The surface that this nanobody covers is a patch of helices and neighbouring loops on a putative acyl carrier protein from bacteria. It mixes hydrophobic side chains with serine, threonines and a few charged residues.

Target sequence: MNQADIIAKLQTIFDTVLLDPAVLTPATTAKDVPEWDSLTHISLMVTVEKEFSVRFRVGEVENARNVGELADLILKRMKEA

Starting nanobody (VHH), the binder: EVQLVESGGGLVQPGRSLTLSCAASGFTDDIFGAGWYRQAPGKQRELVAAIIGGSTEYADSVKGRFTISRDNAKNSIYLQMNSLRPEDTALYYCARNYENRGGTLRLVWGQGTQVTVSS

All structures and effects described here come from computation, not from experiment. Residues are numbered sequentially along each chain, not by an antibody scheme. Each mutant is made from the running best, initially the starting design, and compared with it.

## Mutant 1: histidine at 104

The starting design has no reliable placement on the target, so its T104, in the CDR3 loop, has no contacts we can assign. What does T to H at position 104 do?

Result: Affinity is expected to stay about the same, and T104 remains. With the larger ring, the binder still cannot be placed reliably.

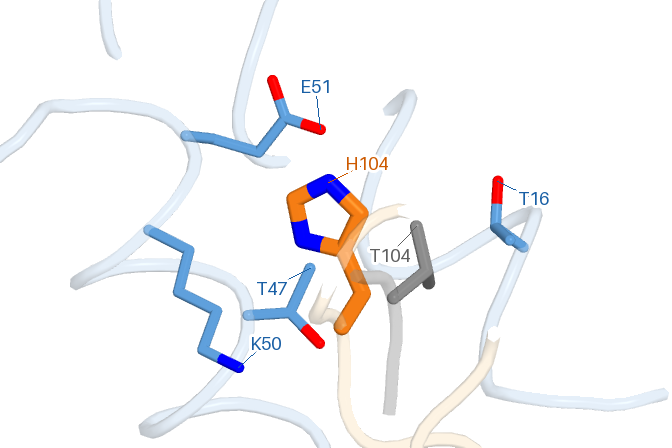
T to H at position 104, with the old side chain gray, the new one orange and target T16, T47, K50 and E51 blue. These views use one predicted model apiece and draw its polar contacts as dashes; a bond that most other predictions lack is treated as absent in the text.

## Mutant 2: alanine at 104

What if the same threonine shrinks and gives up its hydroxyl, through T to A at position 104?

Result: No real shift in affinity is expected, so the change is dropped. The binding geometry remains uncertain.

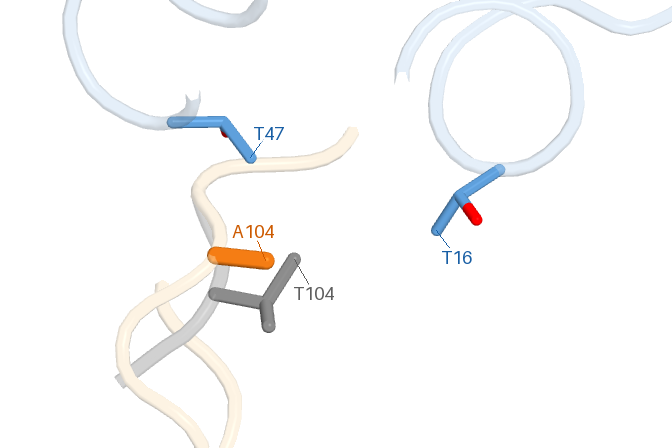
T to A at position 104, with target T16 and T47.

## Mutant 3: aspartate at 104

And what about a negative charge there, with T to D at position 104?

Result: This too is expected to leave affinity much as it is, and threonine stays. Without a dependable complex, these substitutions say little about what the position prefers.

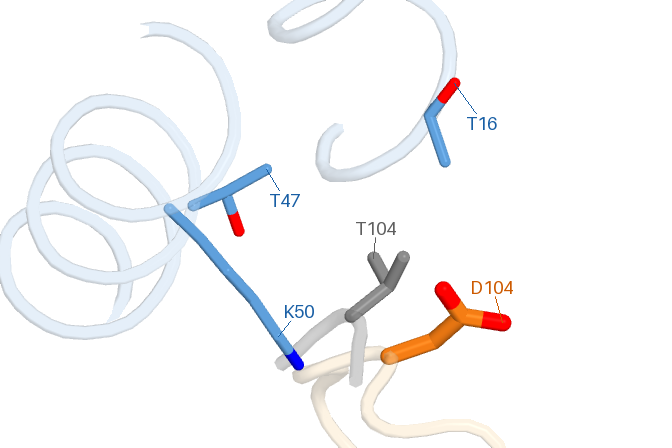
T to D at position 104, with target T16, T47 and K50.

## Mutant 4: histidine at 97

Earlier in CDR3, binder N97 likewise has no assignable partners. What follows from N to H at position 97?

Result: The change is expected to enhance affinity and enters the running best. The binder now takes a defined position, with H97 hydrogen bonding to the backbone of target L39 and resting against target L39 and I42. Histidine probably suits this spot because one ring supplies both a polar nitrogen and a flat packing face.

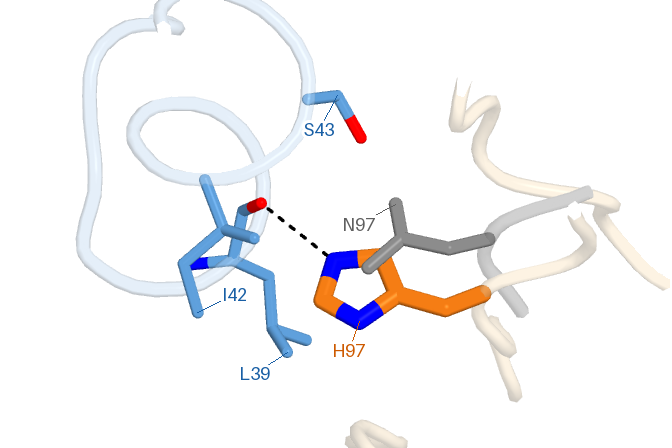
N to H at position 97, with target L39, I42 and S43.

## Mutant 5: tyrosine at 33

Binder G33, in CDR1, just grazes target L39. How does G to Y at position 33 fare?

Result: It is expected to reduce affinity, and the binder loses its defined placement. A plausible reading is that a large ring finds no room so close to target L39, or that the loop needs glycine's flexibility. G33 stays.

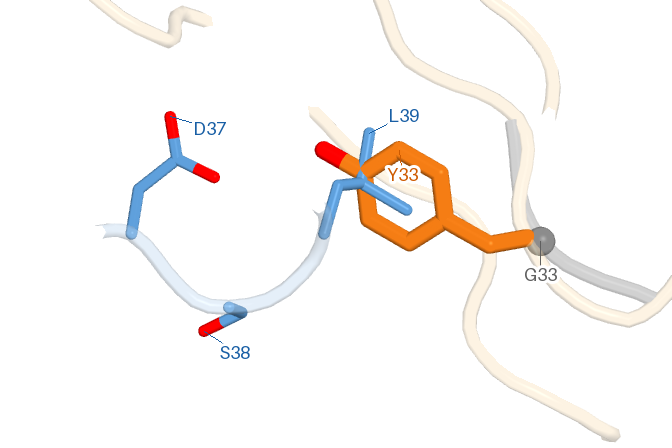
G to Y at position 33, the mutant laid onto the earlier design's pose, with target D37, S38 and L39.

## Mutant 6: tryptophan at 52

In CDR2, binder I52 lies against target S38, L39 and I42. What comes of I to W at position 52?

Result: Expected affinity is essentially unchanged, and I52 stays. Tryptophan keeps only the contact with target I42. Elsewhere, binder E99 gains a salt bridge to target K50 while binder L107 leaves target T40, so gains and losses may cancel.

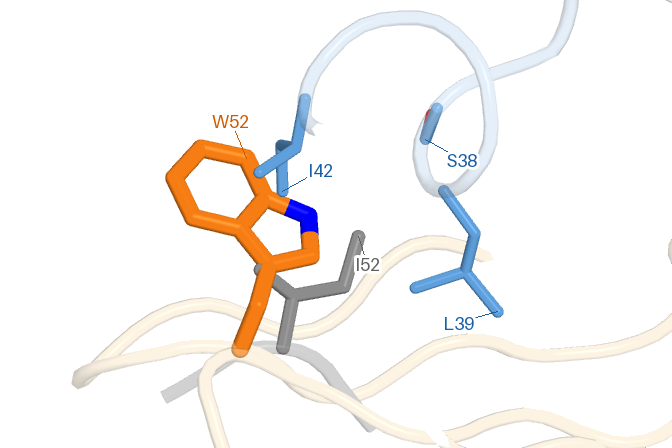
I to W at position 52, with target S38, L39 and I42.

## Mutant 7: asparagine at 107

Binder L107, in CDR3, leans on target L39 and T40. What happens with L to N at position 107, a polar residue of similar size?

Result: Asparagine is expected to reduce affinity, and the complex is no longer modelled with confidence. An amide is probably a poor partner for the nonpolar side chain of target L39. Leucine is retained.

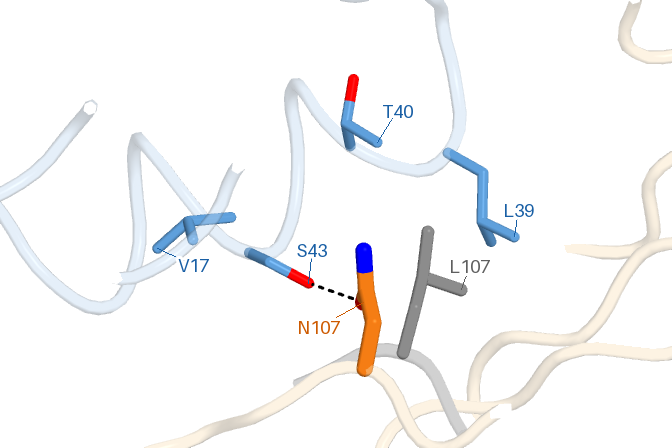
L to N at position 107, with target V17, L39, T40 and S43.

## Mutant 8: histidine at 32

Binder F32, in CDR1, makes only glancing contact with target I42. What is the effect of F to H at position 32?

Result: Affinity is expected to hold roughly level, and F32 stays. Histidine finds no lasting partner, which suggests that the original contact contributes little.

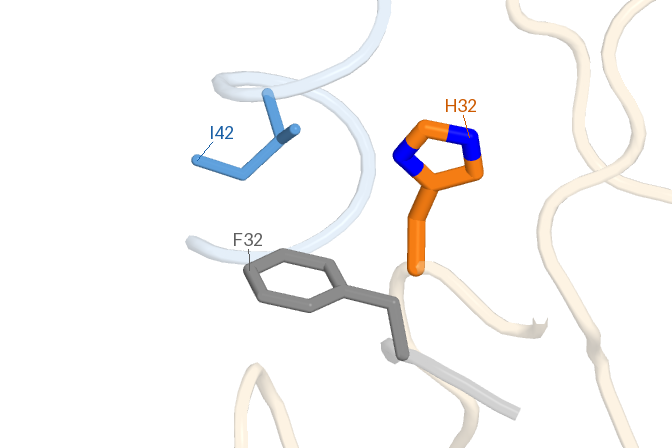
F to H at position 32, with target I42.

## Mutant 9: leucine at 106

Binder R106, in CDR3, brushes target S43. Where does R to L at position 106 take the design?

Result: Leucine is expected to enhance affinity and is carried forward. It settles against target T16 and V17, on a helix. The likely gain comes from exchanging a long, charged, loosely engaged side chain for a compact one that covers the methyl groups of threonine and valine.

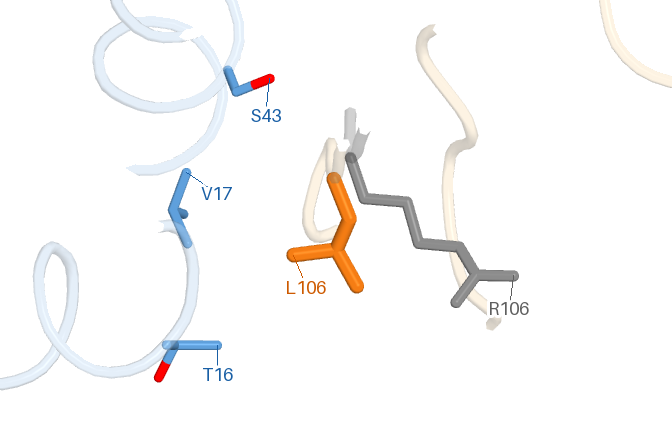
R to L at position 106, with target T16, V17 and S43.

## Mutant 10: tyrosine at 57

Binder E57, in CDR2, forms a hydrogen bond with target S38. What should we expect from E to Y at position 57?

Result: The change is expected to reduce affinity, so E57 stays. Tyrosine only skims target S38, and binder L106 loses its packing with target T16. The carboxylate seems to offer the serine a hydrogen bond that the bulkier phenol cannot reproduce.

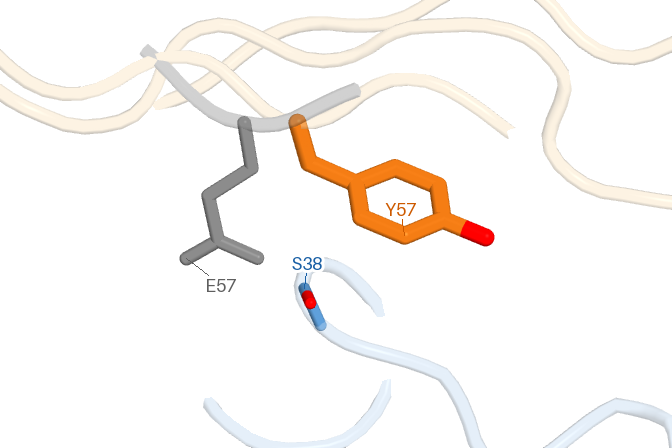
E to Y at position 57, with target S38.

## Mutant 11: asparagine at 97

Binder H97 now hydrogen bonds to target S43 as well as the L39 backbone, while lying against L39 and I42. What does restoring the original residue, H to N at position 97, do?

Result: Reverting is expected to reduce affinity, and histidine stays. Asparagine keeps only the bond to target S43, and binder A50 loses contact with target L39. That bond alone apparently cannot replace the ring's packing and backbone bond.

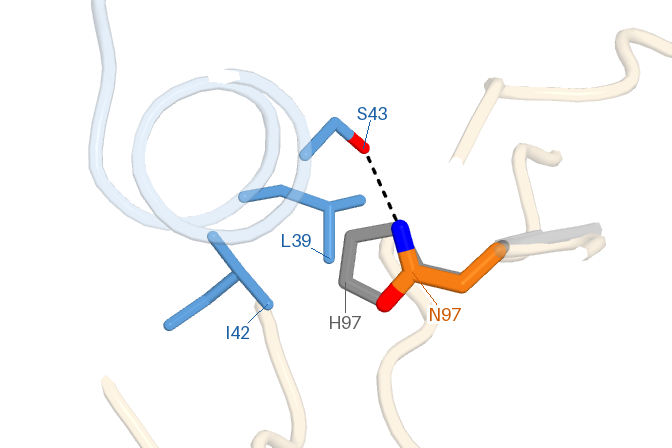
H to N at position 97, with target L39, I42 and S43.

## Mutant 12: arginine at 102

Binder G102, in CDR3, has no persistent contact with the target. How does the design respond to G to R at position 102?

Result: Arginine is expected to enhance affinity and joins the running best. It only grazes target K50, which is also positively charged, so the contacts do not explain the gain.

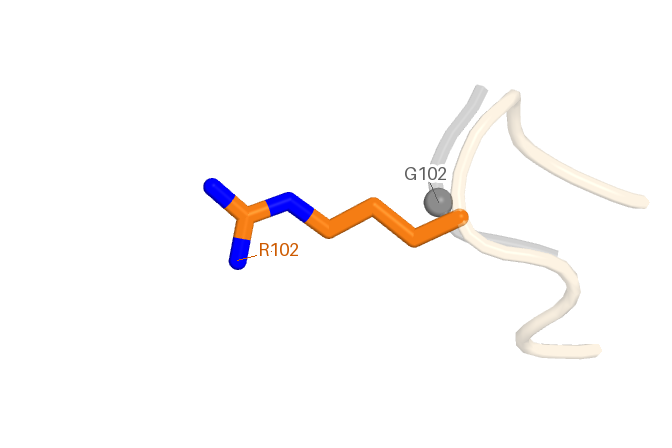
G to R at position 102, with no target residue near enough to draw.

## Mutant 13: asparagine at 97, with R102

With R102 in place, binder H97 still engages target L39, I42 and S43. What does H to N at position 97 do in this setting?

Result: Here it is expected to reduce affinity sharply, and H97 is kept. Again only the bond to target S43 survives, and binder A50 parts from target L39. The same losses are the probable cause, though they do not explain why the penalty is larger.

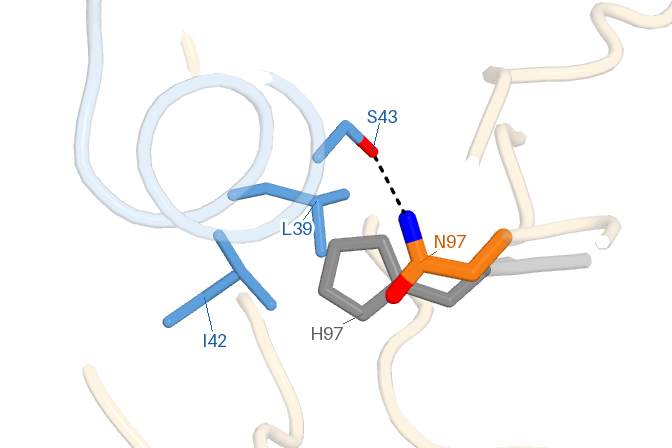
H to N at position 97, with target L39, I42 and S43.

## Mutant 14: phenylalanine at 97

Binder H97 both packs and hydrogen bonds among target L39, I42 and S43. What about a purely nonpolar ring, with H to F at position 97?

Result: Phenylalanine is expected to reduce affinity greatly, so histidine remains. The new ring lies against target S43 and V46, without either hydrogen bond. Binder A50 leaves target L39, and binder L105 trades its packing with target I42 and its backbone bond to S43 for contacts with target T47 and K50. Binder G103 gains a backbone bond to that lysine. The loop appears to slide along the helix, suggesting that it takes a ring and hydrogen bonding together to hold it in register.

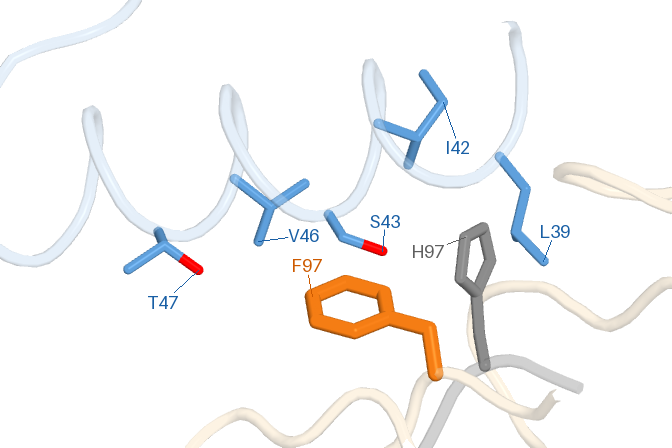
H to F at position 97, with target L39, I42, S43, V46 and T47.

## Mutant 15: glutamate at 102

Binder R102 lightly touches target K50. What happens on reversing the charge, with R to E at position 102?

Result: The reversal is expected to reduce affinity, and R102 stays. Glutamate makes equally faint contact with target K50 and forms no salt bridge. Simple charge pairing would suggest the opposite outcome, so the preference remains unexplained.

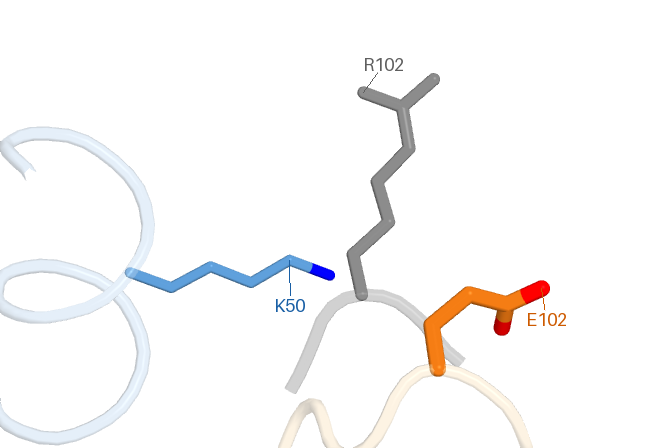
R to E at position 102, the old binder laid onto the new pose, with target K50.

## Mutant 16: tyrosine at 52

Binder I52 still rests on target S38, L39 and I42. How does I to Y at position 52 turn out?

Result: Tyrosine is expected to enhance affinity and is adopted. It packs against target S38 and I42, though no longer L39. Its single ring may fit across both residues where the bulkier tryptophan engages only I42, although the two changes are made in different backgrounds.

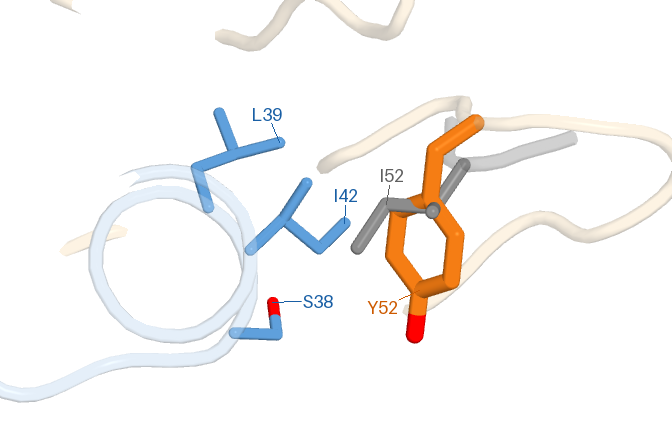
I to Y at position 52, with target S38, L39 and I42.

## Mutant 17: histidine at 104, revisited

In the running best, binder T104 sits against target T47. What does T to H at position 104 do now?

Result: This time it is expected to enhance affinity, and it is kept. Histidine preserves the contact with target T47 and reaches target E51, adding packing and a hydrogen bond, although binder L47 loses contact with target L39. The same change is neutral in the starting design, so its longer reach probably matters only once the loop is seated on the helix.

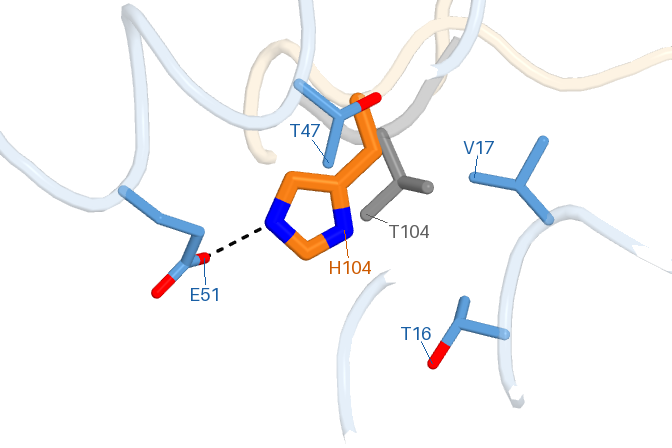
T to H at position 104, with target T16, V17, T47 and E51.

## Mutant 18: phenylalanine at 31, leucine at 99

Neither binder I31, in CDR1, nor binder E99, in CDR3, touches the target consistently. What comes of combining I to F at position 31 with E to L at position 99?

Result: Together they are expected to enhance affinity, and both are carried forward. Neither new residue makes a lasting target contact, so the interface offers no explanation, and neither change can be credited alone.

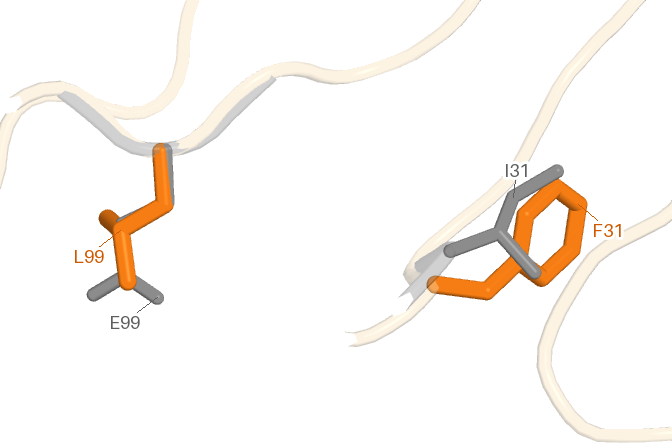
I to F at position 31 and E to L at position 99, with no target residue near enough to draw.

## Mutant 19: histidine at 105

Binder L105, in CDR3, nestles among target I42, S43 and V46, and makes backbone hydrogen bonds to target S43 and T47. What does L to H at position 105 bring?

Result: It is expected to reduce affinity severely, and the binder can no longer be placed reliably. A polar ring probably fits badly between isoleucine and valine, and may unseat the backbone bonds too. L105 stays.

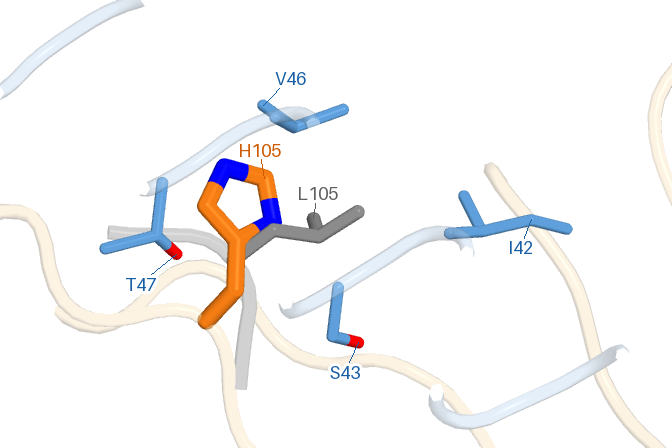
L to H at position 105, with target I42, S43, V46 and T47.

## The overall best

Mutant 18 is the overall best, with far higher predicted affinity than the start and a confidently modelled interface. It carries F31, Y52, H97, L99, R102, H104 and L106.

Final sequence: EVQLVESGGGLVQPGRSLTLSCAASGFTDDFFGAGWYRQAPGKQRELVAAIYGGSTEYADSVKGRFTISRDNAKNSIYLQMNSLRPEDTALYYCARHYLNRRGHLLLVWGQGTQVTVSS

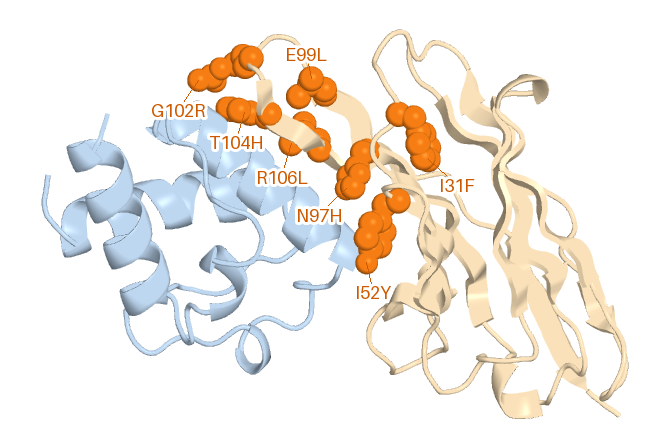
The whole final complex, with the target pale blue, the binder pale orange and side chains that differ from the start as orange spheres.

## What this target wants

The predictions favor a CDR3 seated along the target stretch from L39 to E51. Histidine at binder position 97 combines packing against target L39 and I42 with hydrogen bonds, and histidine at 104 reaches target E51. Leucines supply the nonpolar cover: 105 on target I42 and V46, 106 on T16 and V17, and 107 on L39.

In CDR2, they favor tyrosine at 52, across target S38 and I42, and glutamate at 57, bonding to S38, while binder A50 touches target L39. The framework completes the modelled interface, though no mutant tests it: binder Y37 and L47 meet target D37 and L39, binder Q44 meets target P34, and binder W109 meets target L19. Binder R102 and the pair F31 and L99 are favored for reasons the contacts do not reveal.

The changes predicted to weaken binding, and so best avoided, are asparagine or phenylalanine at 97, the polar histidine at 105 or asparagine at 107, tyrosine at 33 or 57, and glutamate at 102.